# Reading a binder interface on a phage repressor

The binder covers a surface made of two neighbouring features: a loop that displays leucine, proline and glycine beside a glutamate, and a helical stretch that offers a tryptophan and another glutamate. They belong to our target, the Nitrospirillum phage repressor protein C with HTH and peptidase S24 domain. Every structure and outcome here is computed, and none comes from measurement.

The target sequence, possibly one domain of the protein: MIIPTATASVTPRFMPVEGDSMEPTLRPGDLVAVVPVNSWCGPGLYALEVLPGALELFRCQSDYRGGIVLSRDNPRYSTRTVDQEWFLGALAAKVAGTLNLLDRQLLESRAP

The starting design, a 91-residue minibinder: SSEELIEELKREMRKLVKKVGGEEDIEKLFAVARKALKKAEPEDQQIIFEVAREELRKVIEKIRGNEELREFIARKWFPFKKLYRKLAAAN

Structure prediction before any mutation:
């Protein structure tokens, strides 16, 4: 395998999944790669800042009537529709992918 | 000066965060933050917004089990972000 030599211009951030709202797609302890965005980038998973300094994951799709439907993959959670102004105000990032964790212990804090 | 405004915001918000117990205290935090943001020079607006965001995040941690207060913060947060975006766009 040849690894291309390139100057990387985008570094995604890794964000841990907390809570059960995106189960079964994502579980607590999973990591997602997120990329900051400032506009609607199509349907998919987004990190939204509904509370100050805290990001929550939502599956977002257009309702084709000027709104954006926010849902959680866990059916125990309700769906809501927001307007574009609200969405842009909460928007922090879009999920680009997930990590397939091979050695989870390397990511956990090691007590001295 | 700009540095003085930022430091005064930090002091005032940190004092309020320590004493937060209910909606009135949270409203005071947003009022202080809005006042600072409106008084700021354009080049300081982002710094002031980030200070306010961090201090409010500390409140979220303190009230972790209080769903009613968390909902109250969520309702106040959106208009505050809107104010910031409006001021930033005017520059």
């Amino acid at each position: 395998m040849i690894i291309p030599t390139a100057t990387a211009s985008v570094t995604p951030r890794f964000m841990p999944v907390e809570g059960d709202s995106m189960e079964p797609t994502l579980r607590p302890g999973d990591l997602v790669a997120v990329v900051p965005v400032n506009s609607w980038c199509g349907p998919g998973l987004y990190a939204l800042e509904v509370l100050p300094g805290a990001l929550e994951l939502f599956r977002c799709q257009s309702d084709y009537r000027g709104g954006i439907v926010l849902s959680r993959d866990n059916p125990r959670y309700s769906t809501r529709t927001v307007d574009q102004e609200w969405f842009l105000g909460a928007l922090a990032a879009k999920v680009a992918g997930t990590l397939n964790l091979l050695d989870r212990q390397l990511l956990e804090s090691r007590a001295p | 000066s700009s540095e003085e405004l930022i430091e005064e915001l930090k002091r005032e918000m940190r004092k309020l965060v320590k004493k937060v117990g209910g909606e009135e205290d949270i409203e005071k935090l947003f009022a202080v933050a809005r006042k600072a943001l409106k008084k700021a020079e354009p080049e300081d607006q982002q710094i002031i917004f980030e200070v306010a965001r961090e201090e409010l995040r500390k409140v979220i941690e303190k009230i972790r089990g209080n769903e009613e207060l968390r909902e109250f913060i969520a309702r106040k947060w959106f208009p505050f972000k809107k104010l910031y975006r409006k001021l930033a766009a005017a520059n």

The binder's third helix lies against the target loop, Glu49 to Gly53. Its fourth helix spans that loop and the helical patch around target Glu85, Trp86 and Gly89. Every substitution is made in the binder, and each variant is built from and compared with the best design so far.

## 1. Leu56 to Phe, Arg57 to His

In the third helix, Leu56 rests on target Pro52 and Arg57 on target Gly53. Does changing Leu56 to Phe and Arg57 to His strengthen the binder's hold?

Result: No, predicted binding stays roughly where it was, and we keep the starting design. Both new rings retain the old partners, and His57 adds a hydrogen bond to the backbone of target Pro52. Binder Arg53 loses its packing on target Gly53, so gain and loss may cancel.

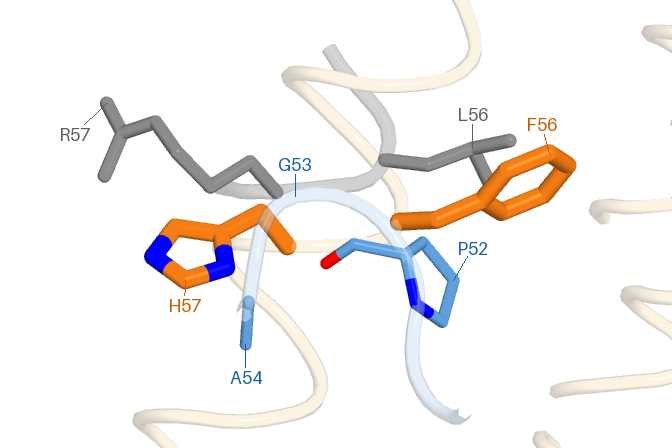
Arg57 to His and Leu56 to Phe near target Pro52, Gly53 and Ala54, with old side chains gray, new ones orange and target residues blue. Throughout, dashed lines are the polar contacts of just the one model drawn; the text counts only contacts that most of the models share.

## 2. Arg57 to Gln, Arg70 to Phe, Ile73 to Val

Arg57 meets target Gly53, while in the fourth helix Arg70 grazes target Leu51 and Ile73 covers target Leu51 and Pro52. In which direction do Arg57 to Gln, Arg70 to Phe and Ile73 to Val push binding?

Result: Downward in the prediction, so the variant is dropped. Gln57 gains a hydrogen bond to the backbone of target Gly53, Phe70 settles against target Leu51, and Val73 keeps both partners. These contacts do not explain the decline.

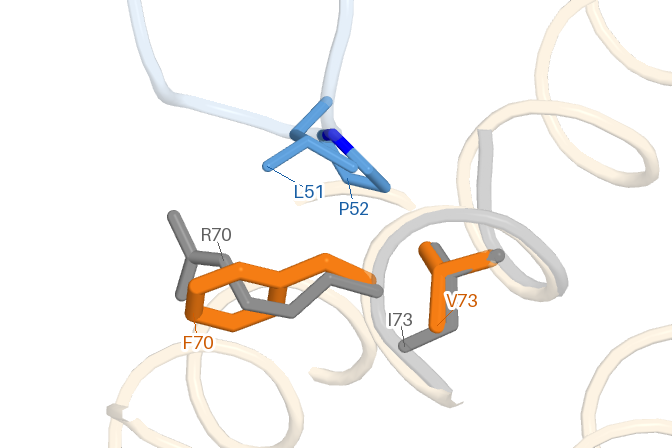
Ile73 to Val and Arg70 to Phe beside target Leu51 and Pro52.

## 3. Arg53 to His, Ile73 to Trp

Arg53, in the third helix, forms a salt bridge with target Glu49 and leans on target Gly53. Ile73 covers target Leu51 and Pro52. Do Arg53 to His and Ile73 to Trp cost us anything?

Result: Yes, much of the predicted binding is lost, and we discard both. The binder can no longer be placed reliably. Histidine is shorter than arginine and mostly neutral, while tryptophan may crowd the loop; either could be responsible.

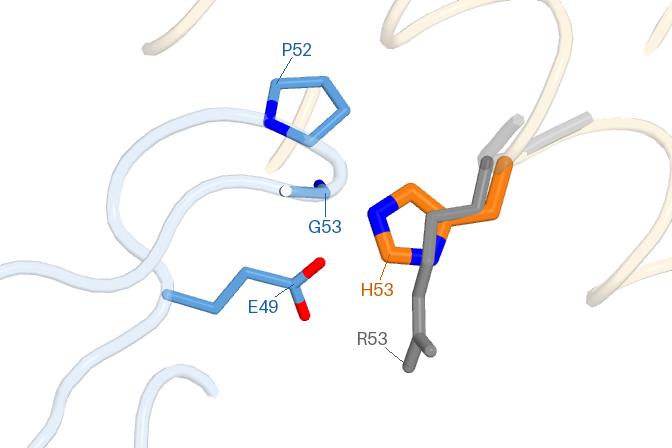
Arg53 to His, with the designs superimposed, near target Glu49, Pro52 and Gly53.

## 4. Glu41 to Asp, Arg53 to Gln

Glu41 sits in a binder loop with no lasting target contact, whereas Arg53 pairs with target Glu49. Should a variant with Glu41 to Asp and Arg53 to Gln bind worse than the best design so far?

Result: No, it is expected to bind about the same, and the starting design stays. Gln53 hydrogen-bonds to target Glu49 and still meets target Gly53, though binder Trp77 loses its hydrogen bond to the Glu49 backbone. A neutral polar group can apparently stand in for the charge.

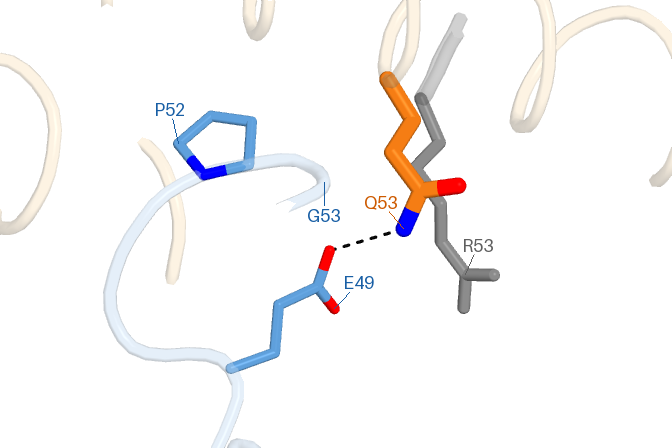
Arg53 to Gln beside target Glu49, Pro52 and Gly53.

## 5. Ile73 to Trp, Phe78 to Asp

Ile73 lies on target Leu51 and Pro52, and Phe78, further along the fourth helix, on target Glu85 and Trp86. Does binding survive Ile73 to Trp and Phe78 to Asp intact?

Result: No, predicted binding weakens sharply, and neither is kept. No dependable bound arrangement emerges. Aspartate would bring negative charge close to target Glu85, but Trp73 also appears in variant 3, so its bulk is another suspect.

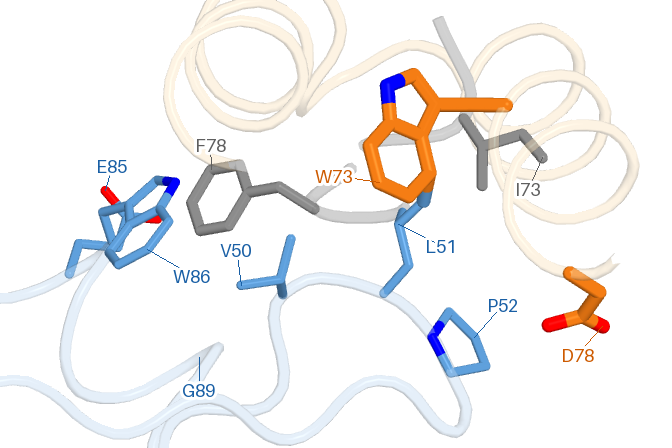
Ile73 to Trp and Phe78 to Asp with target Val50, Leu51, Pro52, Glu85, Trp86 and Gly89.

## 6. Phe78 to Trp, Ala88 to Val

Phe78 presses against target Glu85 and Trp86, while Ala88, near the binder's end, has no regular partner. Does changing Phe78 to Trp and Ala88 to Val strengthen the binder's hold?

Result: Yes, it strengthens predicted binding, and both substitutions enter the best design so far. Trp78 keeps the same neighbours, and binder Arg85 now rests on target Gly89. The larger ring plausibly covers the helical patch more fully, although Val88 may also contribute.

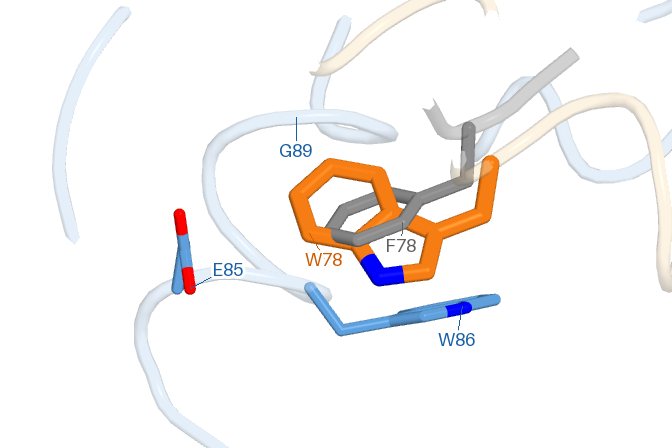
Phe78 to Trp beside target Glu85, Trp86 and Gly89.

## 7. Ser1 to Asn, Ser2 to Asp, Ile60 to Thr

The two serines make no steady contact, but Ile60, in the third helix, touches target Leu51 and Pro52. In which direction do Ser1 to Asn, Ser2 to Asp and Ile60 to Thr push binding?

Result: Nowhere; modelled binding stays put, and variant 6 remains our base. Thr60 reaches both loop residues. Branched like isoleucine and still carrying a methyl group, it seems to preserve enough packing.

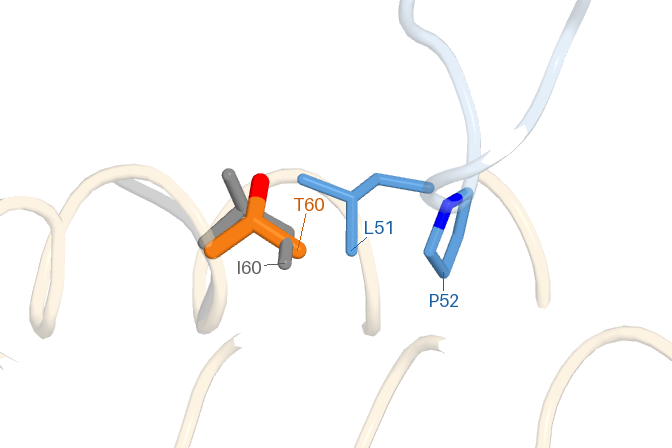
Ile60 to Thr against target Leu51 and Pro52.

## 8. Ile60 to Ser, Lys82 to Ile

Ile60 touches target Leu51 and Pro52. Lys82, in the fourth helix, lies along target Glu85 and forms a salt bridge with it. Do Ile60 to Ser and Lys82 to Ile cost us anything?

Result: Yes, the predicted loss is large, and the variant is set aside. Ser60 only brushes the loop and Ile82 has no stable partner, though binder Trp78 gains contact with target Gly89. Loosening the hold on both patches probably accounts for the drop.

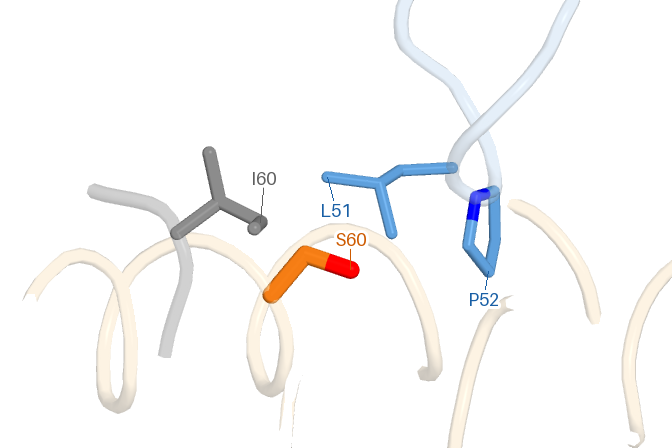
Ile60 to Ser near target Leu51 and Pro52.

## 9. Arg53 to Ile, Lys82 to Leu

Arg53 pairs with target Glu49 and now lies over target Pro52 and Gly53, while Lys82 pairs with target Glu85. Should a variant with Arg53 to Ile and Lys82 to Leu bind worse than the best design so far?

Result: Yes, far worse by prediction, so we leave it. Both salt bridges vanish, and the replacements scarcely reach the target. Binder Lys81 trades a hydrogen bond to the backbone of target Glu49 for a salt bridge with its side chain, apparently too little compensation.

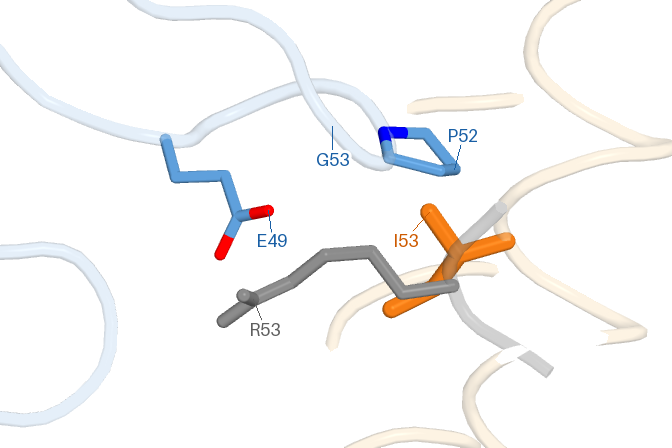
Arg53 to Ile near target Glu49, Pro52 and Gly53.

## 10. Arg53 to Phe, Lys82 to Glu, Arg85 to Asn

Arg53 and Lys82 pair with target Glu49 and Glu85, and binder Arg85 touches target Gly89. Does binding survive Arg53 to Phe, Lys82 to Glu and Arg85 to Asn intact?

Result: No, computed binding falls steeply, and all three are dropped. Without a trustworthy placement, new contacts cannot be read. Removing three positive charges and adding a negative one likely suits the target's glutamates poorly.

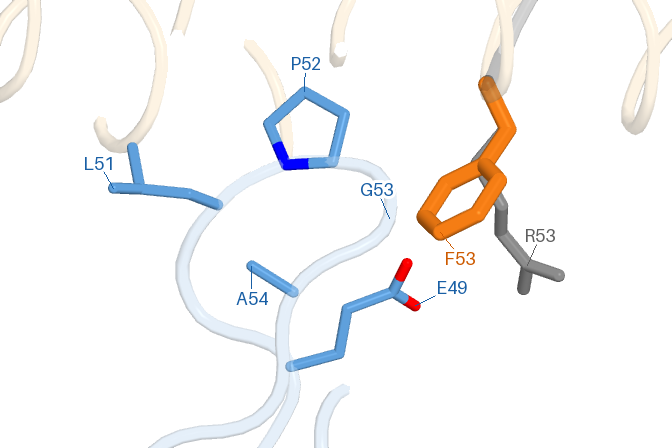
Arg53 to Phe, with the designs superimposed, near target Glu49, Leu51, Pro52, Gly53 and Ala54.

## 11. Arg57 to Val, Trp77 to Met, Trp78 to Tyr

Arg57 meets target Gly53. Trp77, in the fourth helix, spans target Glu49, Leu51 and Pro52, and Trp78 covers target Glu85 and Trp86. Do Arg57 to Val, Trp77 to Met and Trp78 to Tyr strengthen the binder's hold?

Result: No, predicted binding gets much weaker, and none is retained. The binder's position becomes uncertain. Shrinking both tryptophans may strip away central packing, though the effect of Val57 cannot be separated out.

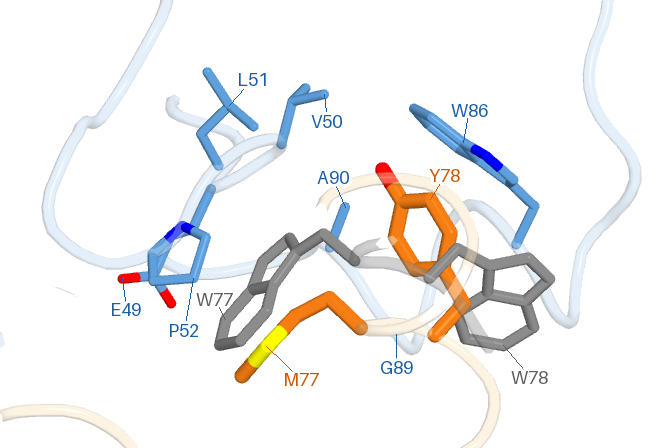
Trp78 to Tyr and Trp77 to Met with target Glu49 through Pro52, Trp86, Gly89 and Ala90.

## 12. Arg53 to Glu, Ile60 to Val, Arg70 to Leu

Arg53 pairs with target Glu49, Ile60 touches target Leu51 and Pro52, and Arg70 skims that same leucine. In which direction do Arg53 to Glu, Ile60 to Val and Arg70 to Leu push binding?

Result: Far downward in the prediction, so we pass over it. The binder sits differently, with Glu53 forming a salt bridge to target Arg80 and a hydrogen bond to target Trp86. Val60 and Leu70 have no lasting contacts. Repulsion from target Glu49 may encourage the shift.

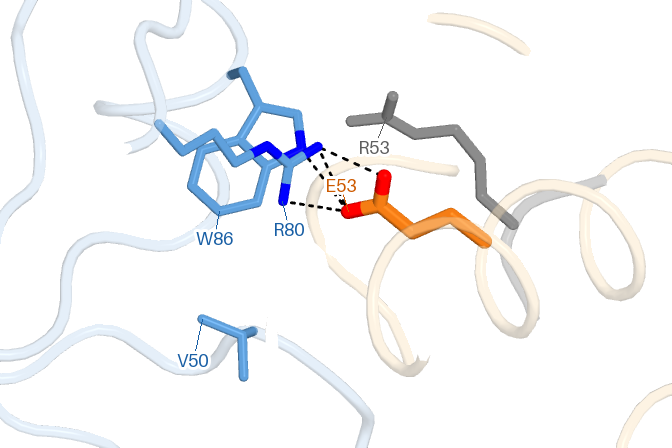
Arg53 to Glu, with the designs superimposed, near target Val50, Arg80 and Trp86.

## 13. Glu41 to Asp, Ile47 to Val, Arg85 to Lys

Neither Glu41 nor the third helix's Ile47 engages the target consistently, while binder Arg85 rests on target Gly89. Do Glu41 to Asp, Ile47 to Val and Arg85 to Lys cost us anything?

Result: No cost; predicted binding holds, and we stay with variant 6. Lys85 hardly reaches target Gly89, but binder Trp78 picks up that contact, while binder Lys82 loses its packing against target Glu85. These small contacts appear exchangeable.

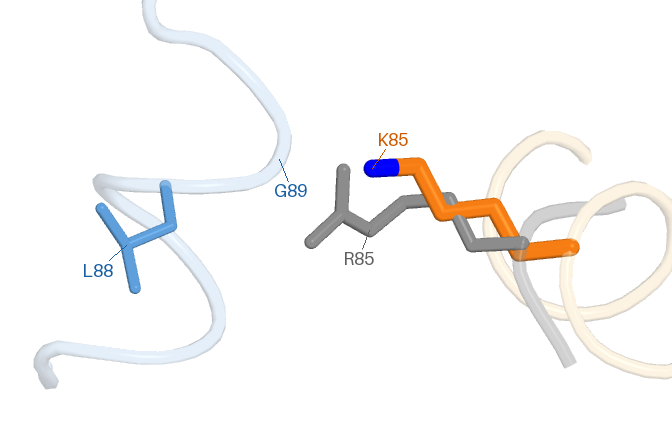
Arg85 to Lys near target Leu88 and Gly89.

## 14. Leu56 to Gln, Ala74 to Gly, Trp77 to Phe

Leu56 touches target Pro52, Ala74 in the fourth helix grazes target Val50 and Leu51, and Trp77 spans the loop. Should a variant with Leu56 to Gln, Ala74 to Gly and Trp77 to Phe bind worse than the best design so far?

Result: Yes, it is expected to bind far worse and is discarded. No reliable complex is obtained. Each substitution removes nonpolar surface around the loop, and glycine may also destabilize the helix.

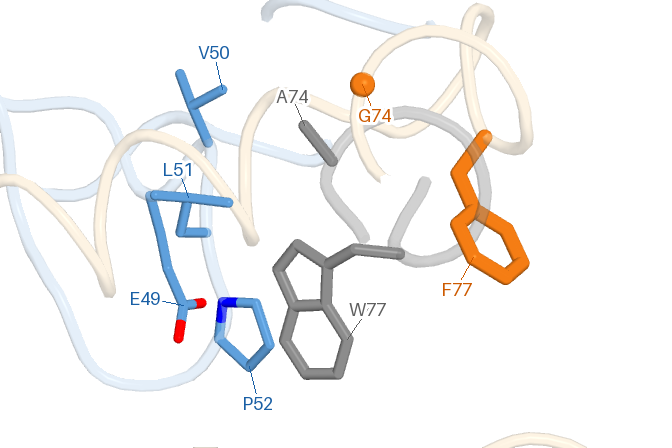
Trp77 to Phe and Ala74 to Gly, with the designs superimposed, near target Glu49 through Pro52.

## 15. Arg70 to Val, Trp77 to Tyr, Arg85 to Gln

Arg70 skims target Leu51, Trp77 covers target Glu49, Leu51 and Pro52, and Arg85 meets target Gly89. Does binding survive Arg70 to Val, Trp77 to Tyr and Arg85 to Gln intact?

Result: No, modelled binding weakens greatly, and we keep none of them. The binder shifts, leaving Tyr77 on target Gly53 and the other two without steady partners. Together with variants 11 and 14, this suggests that tryptophan's broad ring helps seat the loop.

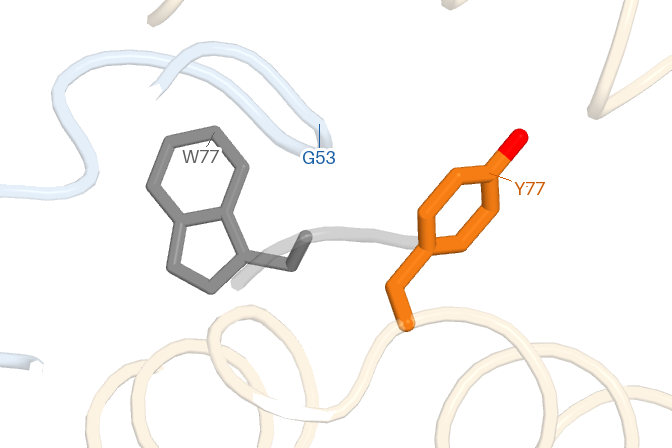
Trp77 to Tyr, with the designs superimposed, beside target Gly53.

## 16. Arg53 to Leu, Ile60 to Lys, Lys82 to Gln

Arg53 and Lys82 pair with the target's glutamates, and Ile60 lies on target Leu51 and Pro52. Do Arg53 to Leu, Ile60 to Lys and Lys82 to Gln strengthen the binder's hold?

Result: No, predicted binding gets far weaker, and the variant is dropped. Its placement is too uncertain to show contacts. The likely trouble is that charge leaves the sites facing acids and arrives at one facing hydrocarbon.

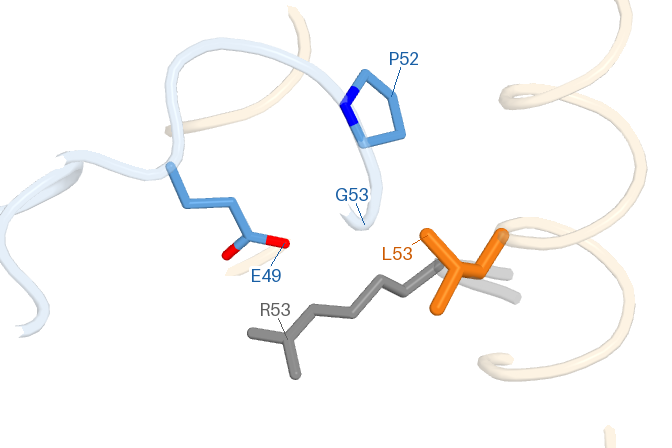
Arg53 to Leu with target Glu49, Pro52 and Gly53.

## 17. Leu56 to Met, Ala74 to Ile, Trp78 to Gln

Leu56 rests on target Pro52, Ala74 just reaches target Val50 and Leu51, and Trp78 covers target Glu85 and Trp86. In which direction do Leu56 to Met, Ala74 to Ile and Trp78 to Gln push binding?

Result: Nowhere; computed binding stays about level, and variant 6 stands. Met56 keeps its partner, and Ile74 nestles against target Val50, Leu51, Arg80 and Trp86. Gln78 touches target Trp86 and hydrogen-bonds to the backbone of target Glu49.

Binder Arg70 now leans on target Leu51 and pairs with target Glu56, but also approaches the like charge of target Arg72. Binder Arg85 leaves target Gly89. The added packing at position 74 may offset the missing ring at 78.

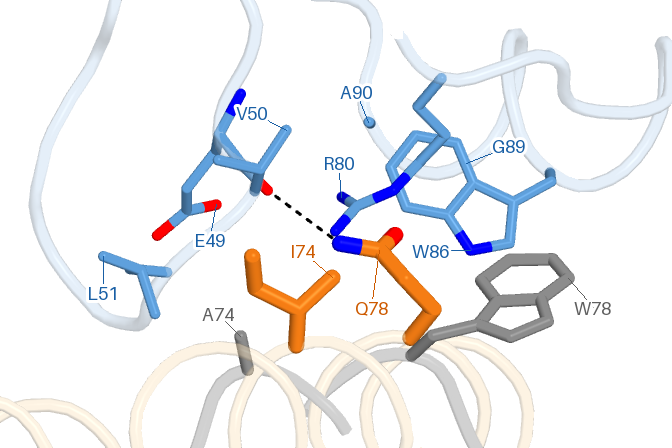
Trp78 to Gln and Ala74 to Ile among target Glu49, Val50, Leu51, Arg80, Trp86, Gly89 and Ala90.

## 18. Glu27 to Asp, Asn66 to Asp, Pro79 to Leu

Glu27 lies in the second helix, Asn66 in a loop and Pro79 in the fourth helix, all without steady target contact. Do Glu27 to Asp, Asn66 to Asp and Pro79 to Leu cost us anything?

Result: No, predicted binding gains, and all three are carried forward. None engages the target steadily, but binder Trp78 adds a hydrogen bond to the backbone of target Trp86 and packing on target Gly89. Binder Ile73, Lys82 and Arg85 lose packing on target Leu51, Glu85 and Gly89, respectively. Proline distorts helices, so replacing it may reposition the adjacent Trp78, though no variant isolates that effect.

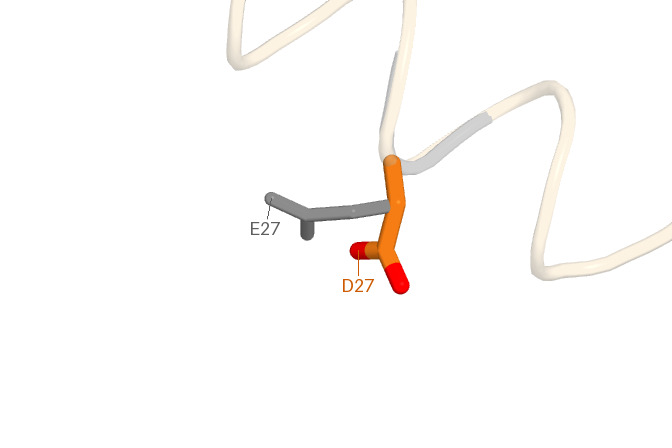
Glu27 to Asp, with the designs superimposed and no target residue near enough to draw.

## 19. Arg53 to Trp, Arg57 to Met

Both arginines lean on target Gly53, and Arg53 also pairs with target Glu49. Should a variant with Arg53 to Trp and Arg57 to Met bind worse than the best design so far?

Result: Yes, it is predicted to bind far worse, and we keep the arginines. Trp53 hydrogen-bonds to target Glu49, both new residues cover target Pro52 and Gly53, and binder Arg70 and Ile73 gain packing on target Leu51. The salt bridge is gone, but variant 4 tolerates that, so contacts alone do not explain the drop. Tryptophan's bulk or the loss of two positive charges may matter.

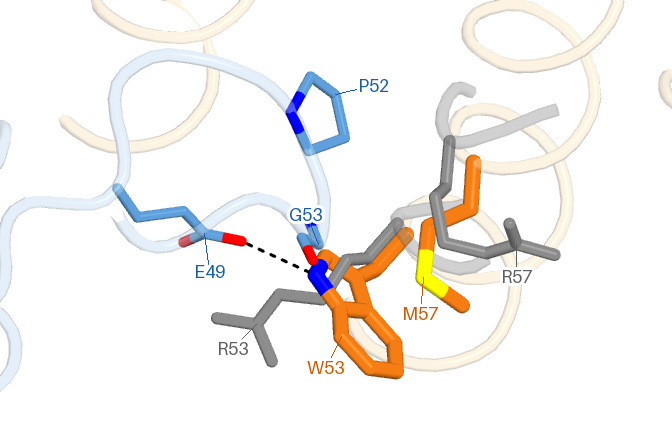
Arg53 to Trp and Arg57 to Met beside target Glu49, Pro52 and Gly53.

## What this target wants from a binder

The overall best is variant 18, which is predicted to bind better than the starting design. It carries Phe78 to Trp and Ala88 to Val, along with Glu27 to Asp, Asn66 to Asp and Pro79 to Leu.

Its sequence: SSEELIEELKREMRKLVKKVGGEEDIDKLFAVARKALKKAEPEDQQIIFEVAREELRKVIEKIRGDEELREFIARKWWLFKKLYRKLVAAN

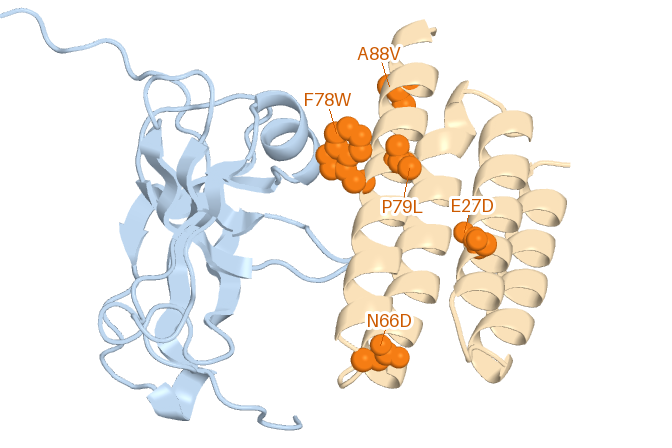
The whole final complex, with the target pale blue, the binder pale orange and side chains that differ from the start as orange spheres.

The predictions favor a nonpolar cradle for target Val50, Leu51 and Pro52, which binder Leu56, Ile60, Ile73, Ala74 and Trp77 supply in the confidently modelled final interface. Variants with Phe or Met at 56, Thr at 60 or Ile at 74 hold their predicted binding. Every variant that replaces Trp77 or puts Trp at 73 fares much worse, although always alongside other substitutions.

Against the target's helical patch, the predictions favor Trp at binder position 78, perhaps best without a proline following it. Glutamine there is tolerated in the company of Ile74 and Met56.

Around this core, they favor polar partners for the target's acids. Binder Arg53 and Lys81 pair with target Glu49, and binder Lys82 with target Glu85. Lys81, never varied, also hydrogen-bonds to the target backbone at Glu49 and Gly89, while binder Arg57 covers target Gly53. Gln can serve at 53 and His at 57. Judging from combined substitutions, the changes to avoid are a hydrophobic or acidic residue at 53, a very small or charged one at 60, and the loss of the positive charge at 82.